A tryptophan near the start of a helix was the most distinctive residue of the site on this target, a bacterial NIL domain-containing protein. Every structure and outcome below was computed, and none was measured.

Target sequence: MKLRVYLTFNTATVREPIIWKLGKTFDVMTNIRTAEVKENTGLVGLELEGKSDVVEAAVKWLTEQGVHVEPIEQNVIEG

Starting minibinder: GIQRIEERVPLMGEDTKLLFILESKSNDELNYMFERLMAITIELAEKGKLVSKSVKKELSSLLKEMKKNGVSVSVYQIPIQ

Structure prediction before any mutation:
């Protein structure tokens, strides 16, 4: 399963190496594609690749850390 | 303006944002480095000249390490709409 997401970090989470922790916690490949940084927040375009149940668990874990996760469709960006 | 990350990070002003685009695949070490870069960029914007010498040294070391690892990152300074 390959999933593309936008991650939104708030003031607290943007200072933590959450994506690094994700890669250490779950057997998934991560690829940071883009990041927008403004006013103590971050918006990161991330690719996750691995077994579907592991990728889903990784997304749940991100939400538990306080990171907002928004799926990216190939032709559509939810806004 | 457009700058490559190899030498320095552009300053983020109160009416601007920084957009980073990675042109190479990332891995766990590069993810950590990049997340540290984001955090340092924010601290520089918050504190300006009051940022500690240790943070400035970390930034310099981080940029060196990223260049050593062949990190290809484009950085854009963009006005906030």
């Amino acid at each position: 399963m390959k999933l593309r997401v936008y991650l939104t970090f708030n003031t607290a989470t943007v200072r933590e190496p959450i994506i690094w922790k994700l890669g250490k916690t779950f057997d998934v490949m991560t690829n940071i594609r883009t990041a927008e940084v403004k006013e103590n927040t971050g918006l990161v375009g991330l690719e996750l690749e691995g077994k579907s149940d592991v990728v889903e668990a990784a997304v749940k874990w991100l939400t538990e850390q306080g990171v907002h996760v928004e799926p990216i469709e190939q032709n559509v960006i939810e806004g | 303006g457009i700058q490559r990350i190899e030498e320095r990070v552009p300053l983020m002003g109160e009416d601007t944002k920084l957009l980073f685009i990675l042109e190479s695949k990332s891995n766990d070490e590069l993810n950590y480095m990049f997340e540290r870069l984001m955090a340092i960029t924010i601290e520089l914007a918050e504190k300006g000249k009051l940022v500690s010498k240790s943070v400035k040294k970390e930034l310099s070391s981080l940029l060196k390490e990223m260049k050593k690892n062949g990190v290809s990152v484009s950085v854009y300074q963009i006005p906030i709409q």

That tryptophan, target W20, lay against Y32 in the binder's first helix, while the binder's second strand paired with the target strand running from T30 to K38. All replacements were made in the binder.

## Mutant 1: P10Y+S74K

Evaluated P10Y+S74K: this binder was predicted to bind more strongly than the starting design. Neither position 10, in the first strand, nor 74, in the third, held a steady target contact before or after, so direct contacts did not explain the gain. Elsewhere, binder M38, A39 and I42 picked up packing against target F9, V14 and T41, respectively, and binder E46 lost its salt bridge to target R15. This became the working design.

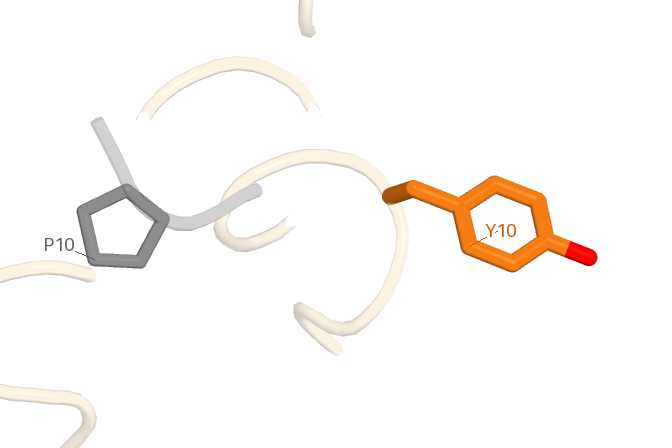
P10Y with the old binder laid onto the new pose, old side chain gray and new orange; target residues, blue in other close-ups, were too distant to draw. The close-ups each come from a single predicted structure, whose polar contacts are dashed; a bond that most other predictions lack is treated as absent in the text.

## Mutant 2: E23M+E35A

Due to E23M+E35A, the modelled interaction was severely undermined, and the binder could not be placed reliably. Binder E23, in the second strand, had made no lasting contact, whereas E35, in the first helix, had hydrogen-bonded to the backbone of target I18, I19 and W20. A carboxylate suits the exposed amides at the start of a helix, and alanine cannot satisfy them. That loss was the likelier cause, though the replacements were not separated.

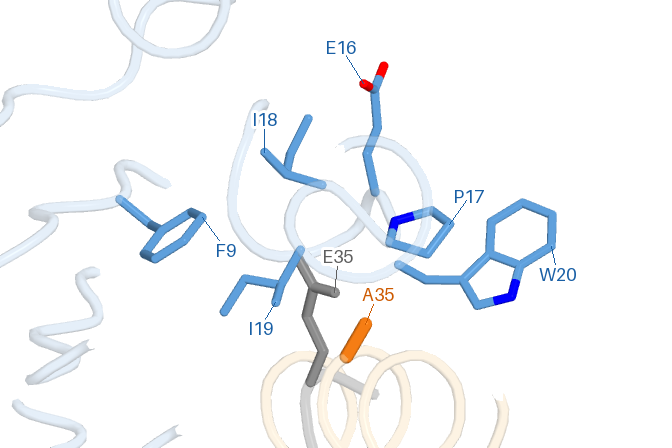
E35A beside target P17, I18, I19 and W20.

## Mutant 3: E7F

Predicted affinity for the E7F variant went up sharply. The glutamate, in the first strand, had had no steady partner, but the phenylalanine lay against target A35, E36 and V37. The pose shifted: binder R8 formed backbone hydrogen bonds with target A35 and V37, and binder I5 met target I32. The ring probably covered nonpolar surface while removing a negative charge near target E36. E7F joined the working design.

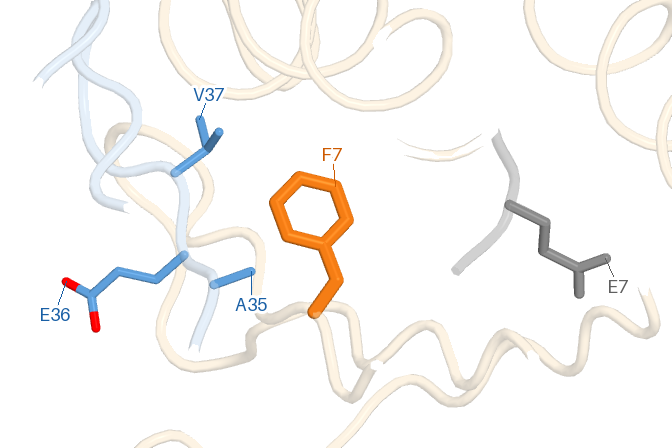
E7F with target A35, E36 and V37, the old binder laid onto the new pose.

## Mutant 4: F7L+M38P

The computed consequence of F7L+M38P was greatly weakened binding. Of the ring's three target partners, leucine kept only A35. In the first helix, M38 had rested against target F9, V14 and V44, whereas proline merely grazed V14. Both replacements reduced nonpolar packing, and proline may also have strained the helix, so neither could be blamed alone.

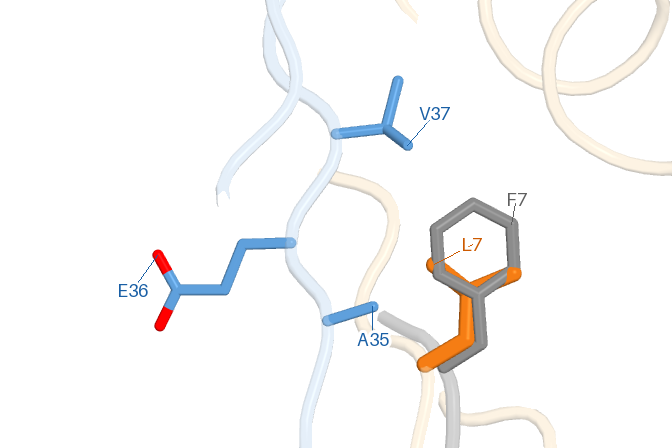
F7L beside target A35, E36 and V37.

## Mutant 5: E6R+E35K

Edited by E6R+E35K, the binder was expected to bind far less strongly. Position 6, previously just brushing target A35, gained backbone hydrogen bonds to target R33 and A35. Lysine at 35 still touched target P17 and W20 but lost the glutamate's bonds to the helix backbone. A positive charge is poorly matched to a helix's amino end, which probably outweighed any added strand pairing.

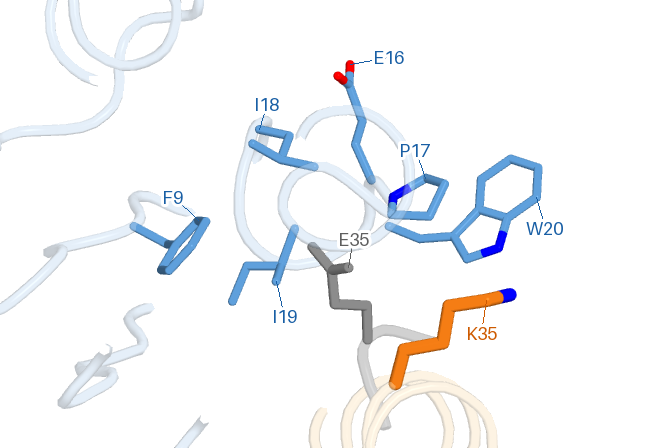
E35K beside target P17, I18, I19 and W20.

## Mutant 6: D28W+E35W

Evaluated D28W+E35W: predicted binding was much weaker than for the working design. Position 28, early in the first helix, exchanged a salt bridge with target K24 for packing against target W20. Tryptophan at 35 bonded to the backbone of target E16 instead of I18, I19 and W20. Aromatic bulk apparently could not stand in for the carboxylate, although E35 was again not replaced alone.

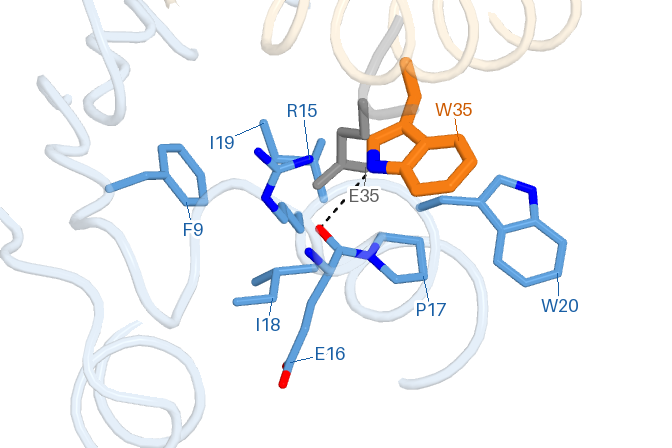
E35W beside target F9 and the stretch from R15 to W20.

## Mutant 7: F7E+M38N

Due to F7E+M38N, the predicted interaction was badly undermined. Glutamate at 7 still reached target A35 and V37 but not E36, and asparagine at 38 kept target V14 while losing F9 and V44. Both put polar groups against nonpolar surface, where shedding water was probably costly.

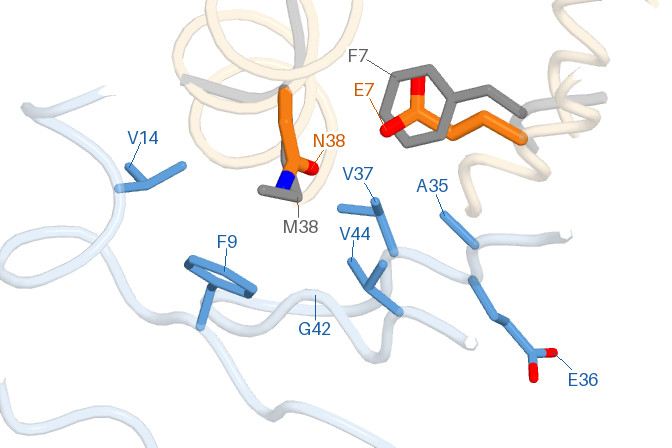
F7E+M38N among target F9, V14, A35, E36, V37 and V44.

## Mutant 8: I42L

Predicted affinity for the I42L variant stayed about the same. This first-helix position kept target V37, N40 and T41 and traded V14 for T11. The spot seemed to accept either branching pattern in a nonpolar side chain of this size. The working design kept isoleucine.

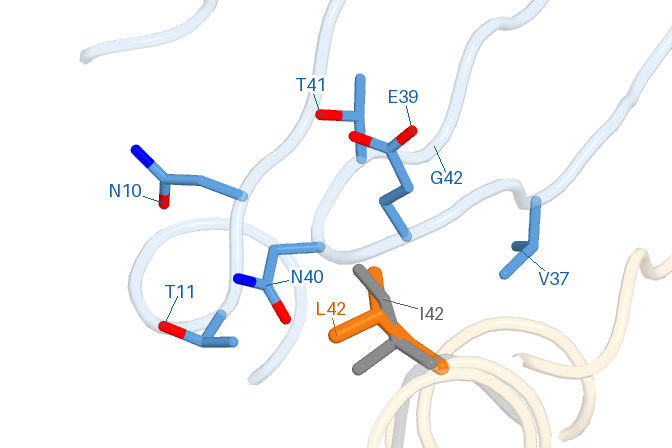
I42L among target T11, V37, N40 and T41.

## Mutant 9: V9I+Y10N

The modelled consequence of V9I+Y10N was weakened binding. Position 9 met target V37 with either side chain. In the shifted pose, binder Y10 had lain along target E36 and K38; asparagine kept K38 and the backbone bond to V37 but lost E36. The missing ring was a plausible cause, though a cost from isoleucine could not be excluded.

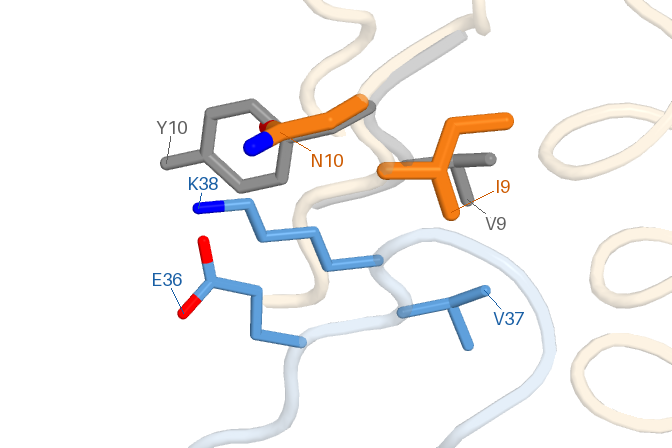
V9I+Y10N along target E36, V37 and K38.

## Mutant 10: D28S

With D28S, the binder was expected to bind about as strongly. The salt bridge to target K24 gave way to a hydrogen bond with target W20. Either one polar contact compensated for the other or neither contributed much. The replacement was not kept.

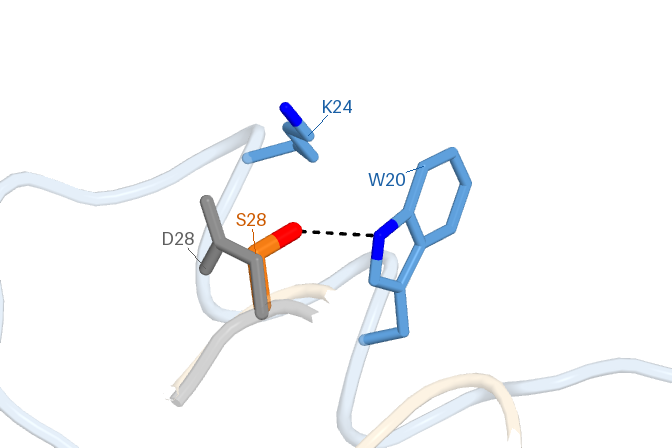
D28S near target W20 and K24.

## Mutant 11: N31S

Evaluated N31S: this binder was computed to bind roughly as strongly as the working design. Serine stayed against target W20 but dropped the hydrogen bond to target T30, suggesting that this bond from the first helix was dispensable. Asparagine was retained.

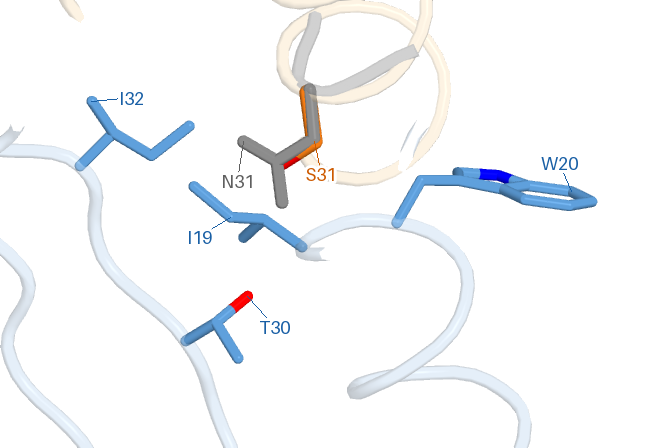
N31S among target I19, W20, T30 and I32.

## Mutant 12: Q3H+L59T

Due to Q3H+L59T, the predicted interaction was reinforced. Position 3, in the first strand, only skimmed target N31 before and after, and position 59, in the second helix, had no steady target contact. Binder E6 gained backbone bonds to target R33 and A35, and binder N31 met target I32, while V9 and M38 of the binder each lost some packing. The same gains had appeared in weaker mutants, so the contacts left the improvement unexplained. Both replacements entered the working design.

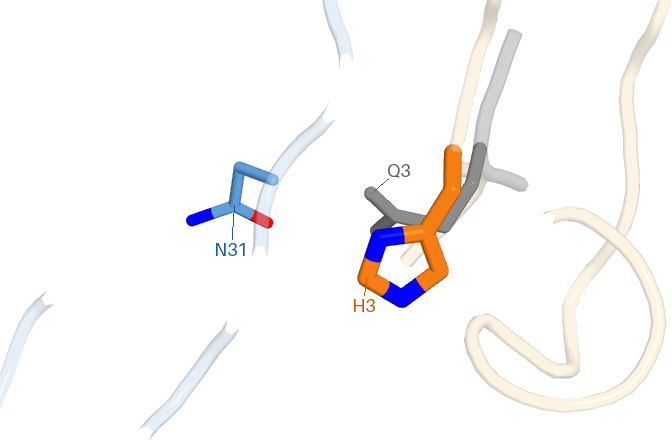
Q3H near target N31.

## Mutant 13: V9Y+E46Y

Predicted affinity for the V9Y+E46Y variant went down. Tyrosine at 9 pressed more fully against target V37, but binder F7 lost target E36 and binder Y10 lost its backbone bond to V37. At 46, late in the first helix, tyrosine kept target T11 but replaced a hydrogen bond to target N40 with packing. Disturbed strand pairing or the lost polar bond could each have been responsible.

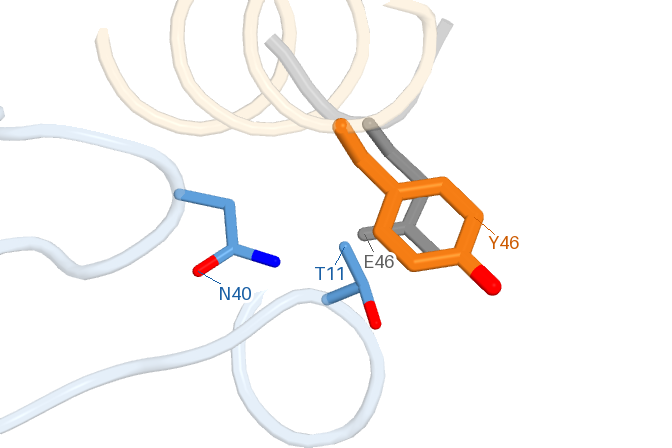
E46Y beside target T11 and N40.

## Mutant 14: T41A

The computed consequence of T41A was essentially preserved binding. Threonine, in the first helix, had hardly reached target V37, while alanine settled against it. The hydroxyl seemed unnecessary, and the working design stayed unchanged.

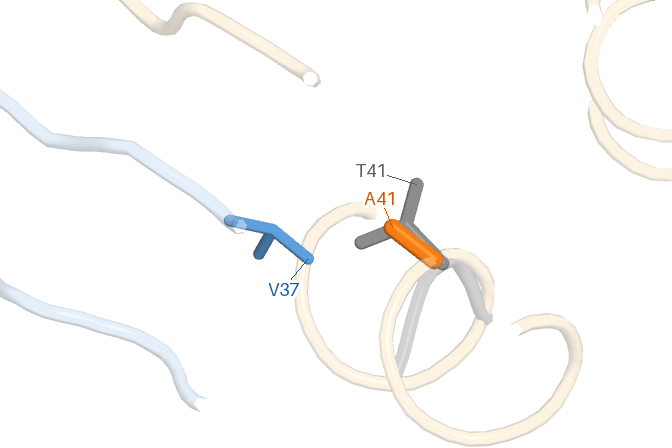
T41A beside target V37.

## Mutant 15: F34Y+A39L

Edited by F34Y+A39L, the binder was expected to bind about as strongly. Either ring at 34 lay against target I32, A35 and V44, and either side chain at 39 met target V14. These helix positions apparently had room for a hydroxyl and extra bulk. Binder E6 lost its backbone bonds without evident cost. The pair was not carried forward.

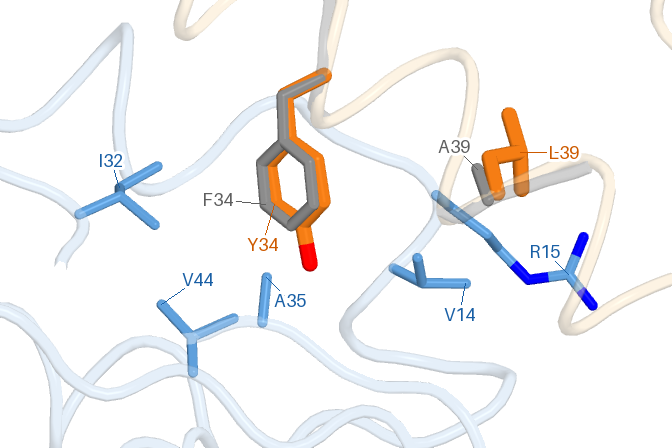
F34Y+A39L among target V14, R15, I32, A35 and V44.

## Mutant 16: M12K

Evaluated M12K: predicted binding roughly matched that of the working design. The loop methionine had only grazed target E39, and lysine formed no lasting contact, despite its complementary charge. The backbone bonds of binder E6 again disappeared. Methionine was kept.

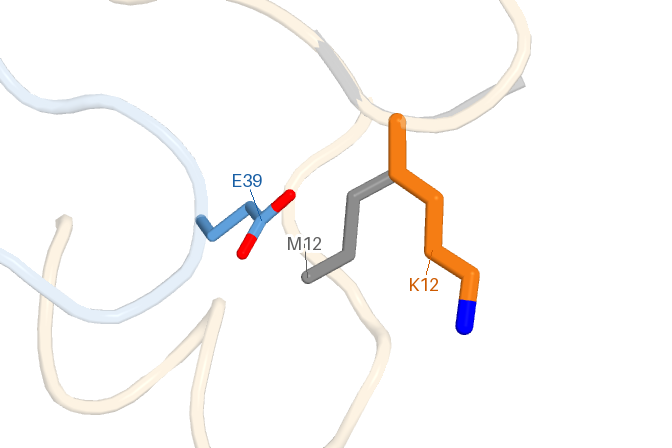
M12K near target E39.

## The resulting design

The best design was mutant 12, carrying Q3H+E7F+P10Y+L59T+S74K relative to the start. Its predicted binding was far stronger than the starting design's, and its interface was modelled with confidence.

Final sequence: GIHRIEFRVYLMGEDTKLLFILESKSNDELNYMFERLMAITIELAEKGKLVSKSVKKETSSLLKEMKKNGVSVKVYQIPIQ

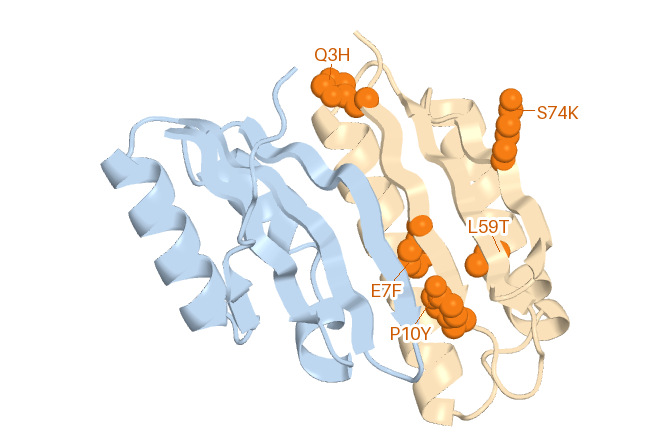
The final complex, target pale blue and binder pale orange, with side chains that differ from the start as orange spheres.

## What the predictions favored

The predictions favored a binder that paired one strand with the target's R33 to V37 stretch and laid a helix alongside. On the binder strand, R8 and Y10 supplied backbone bonds, and aromatic rings at 7 and 10 covered the target's side chains. F7 had the clearest support, as the only single replacement to improve predicted binding.

On the binder helix, the models favored glutamate at 35, capping the target backbone at I18 to W20, and a nonpolar face: an aromatic at 34, methionine at 38, and isoleucine or leucine at 42. Binder positions 12, 28, 31, 39 and 41 each tolerated a replacement.

The changes to avoid, all inferred from paired replacements, were removing the carboxylate at 35, putting proline or a polar side chain at 38, giving up the rings at 7 or 10, and placing tyrosines at 9 and 46 together. Added backbone bonds alone were no reliable sign of stronger predicted binding.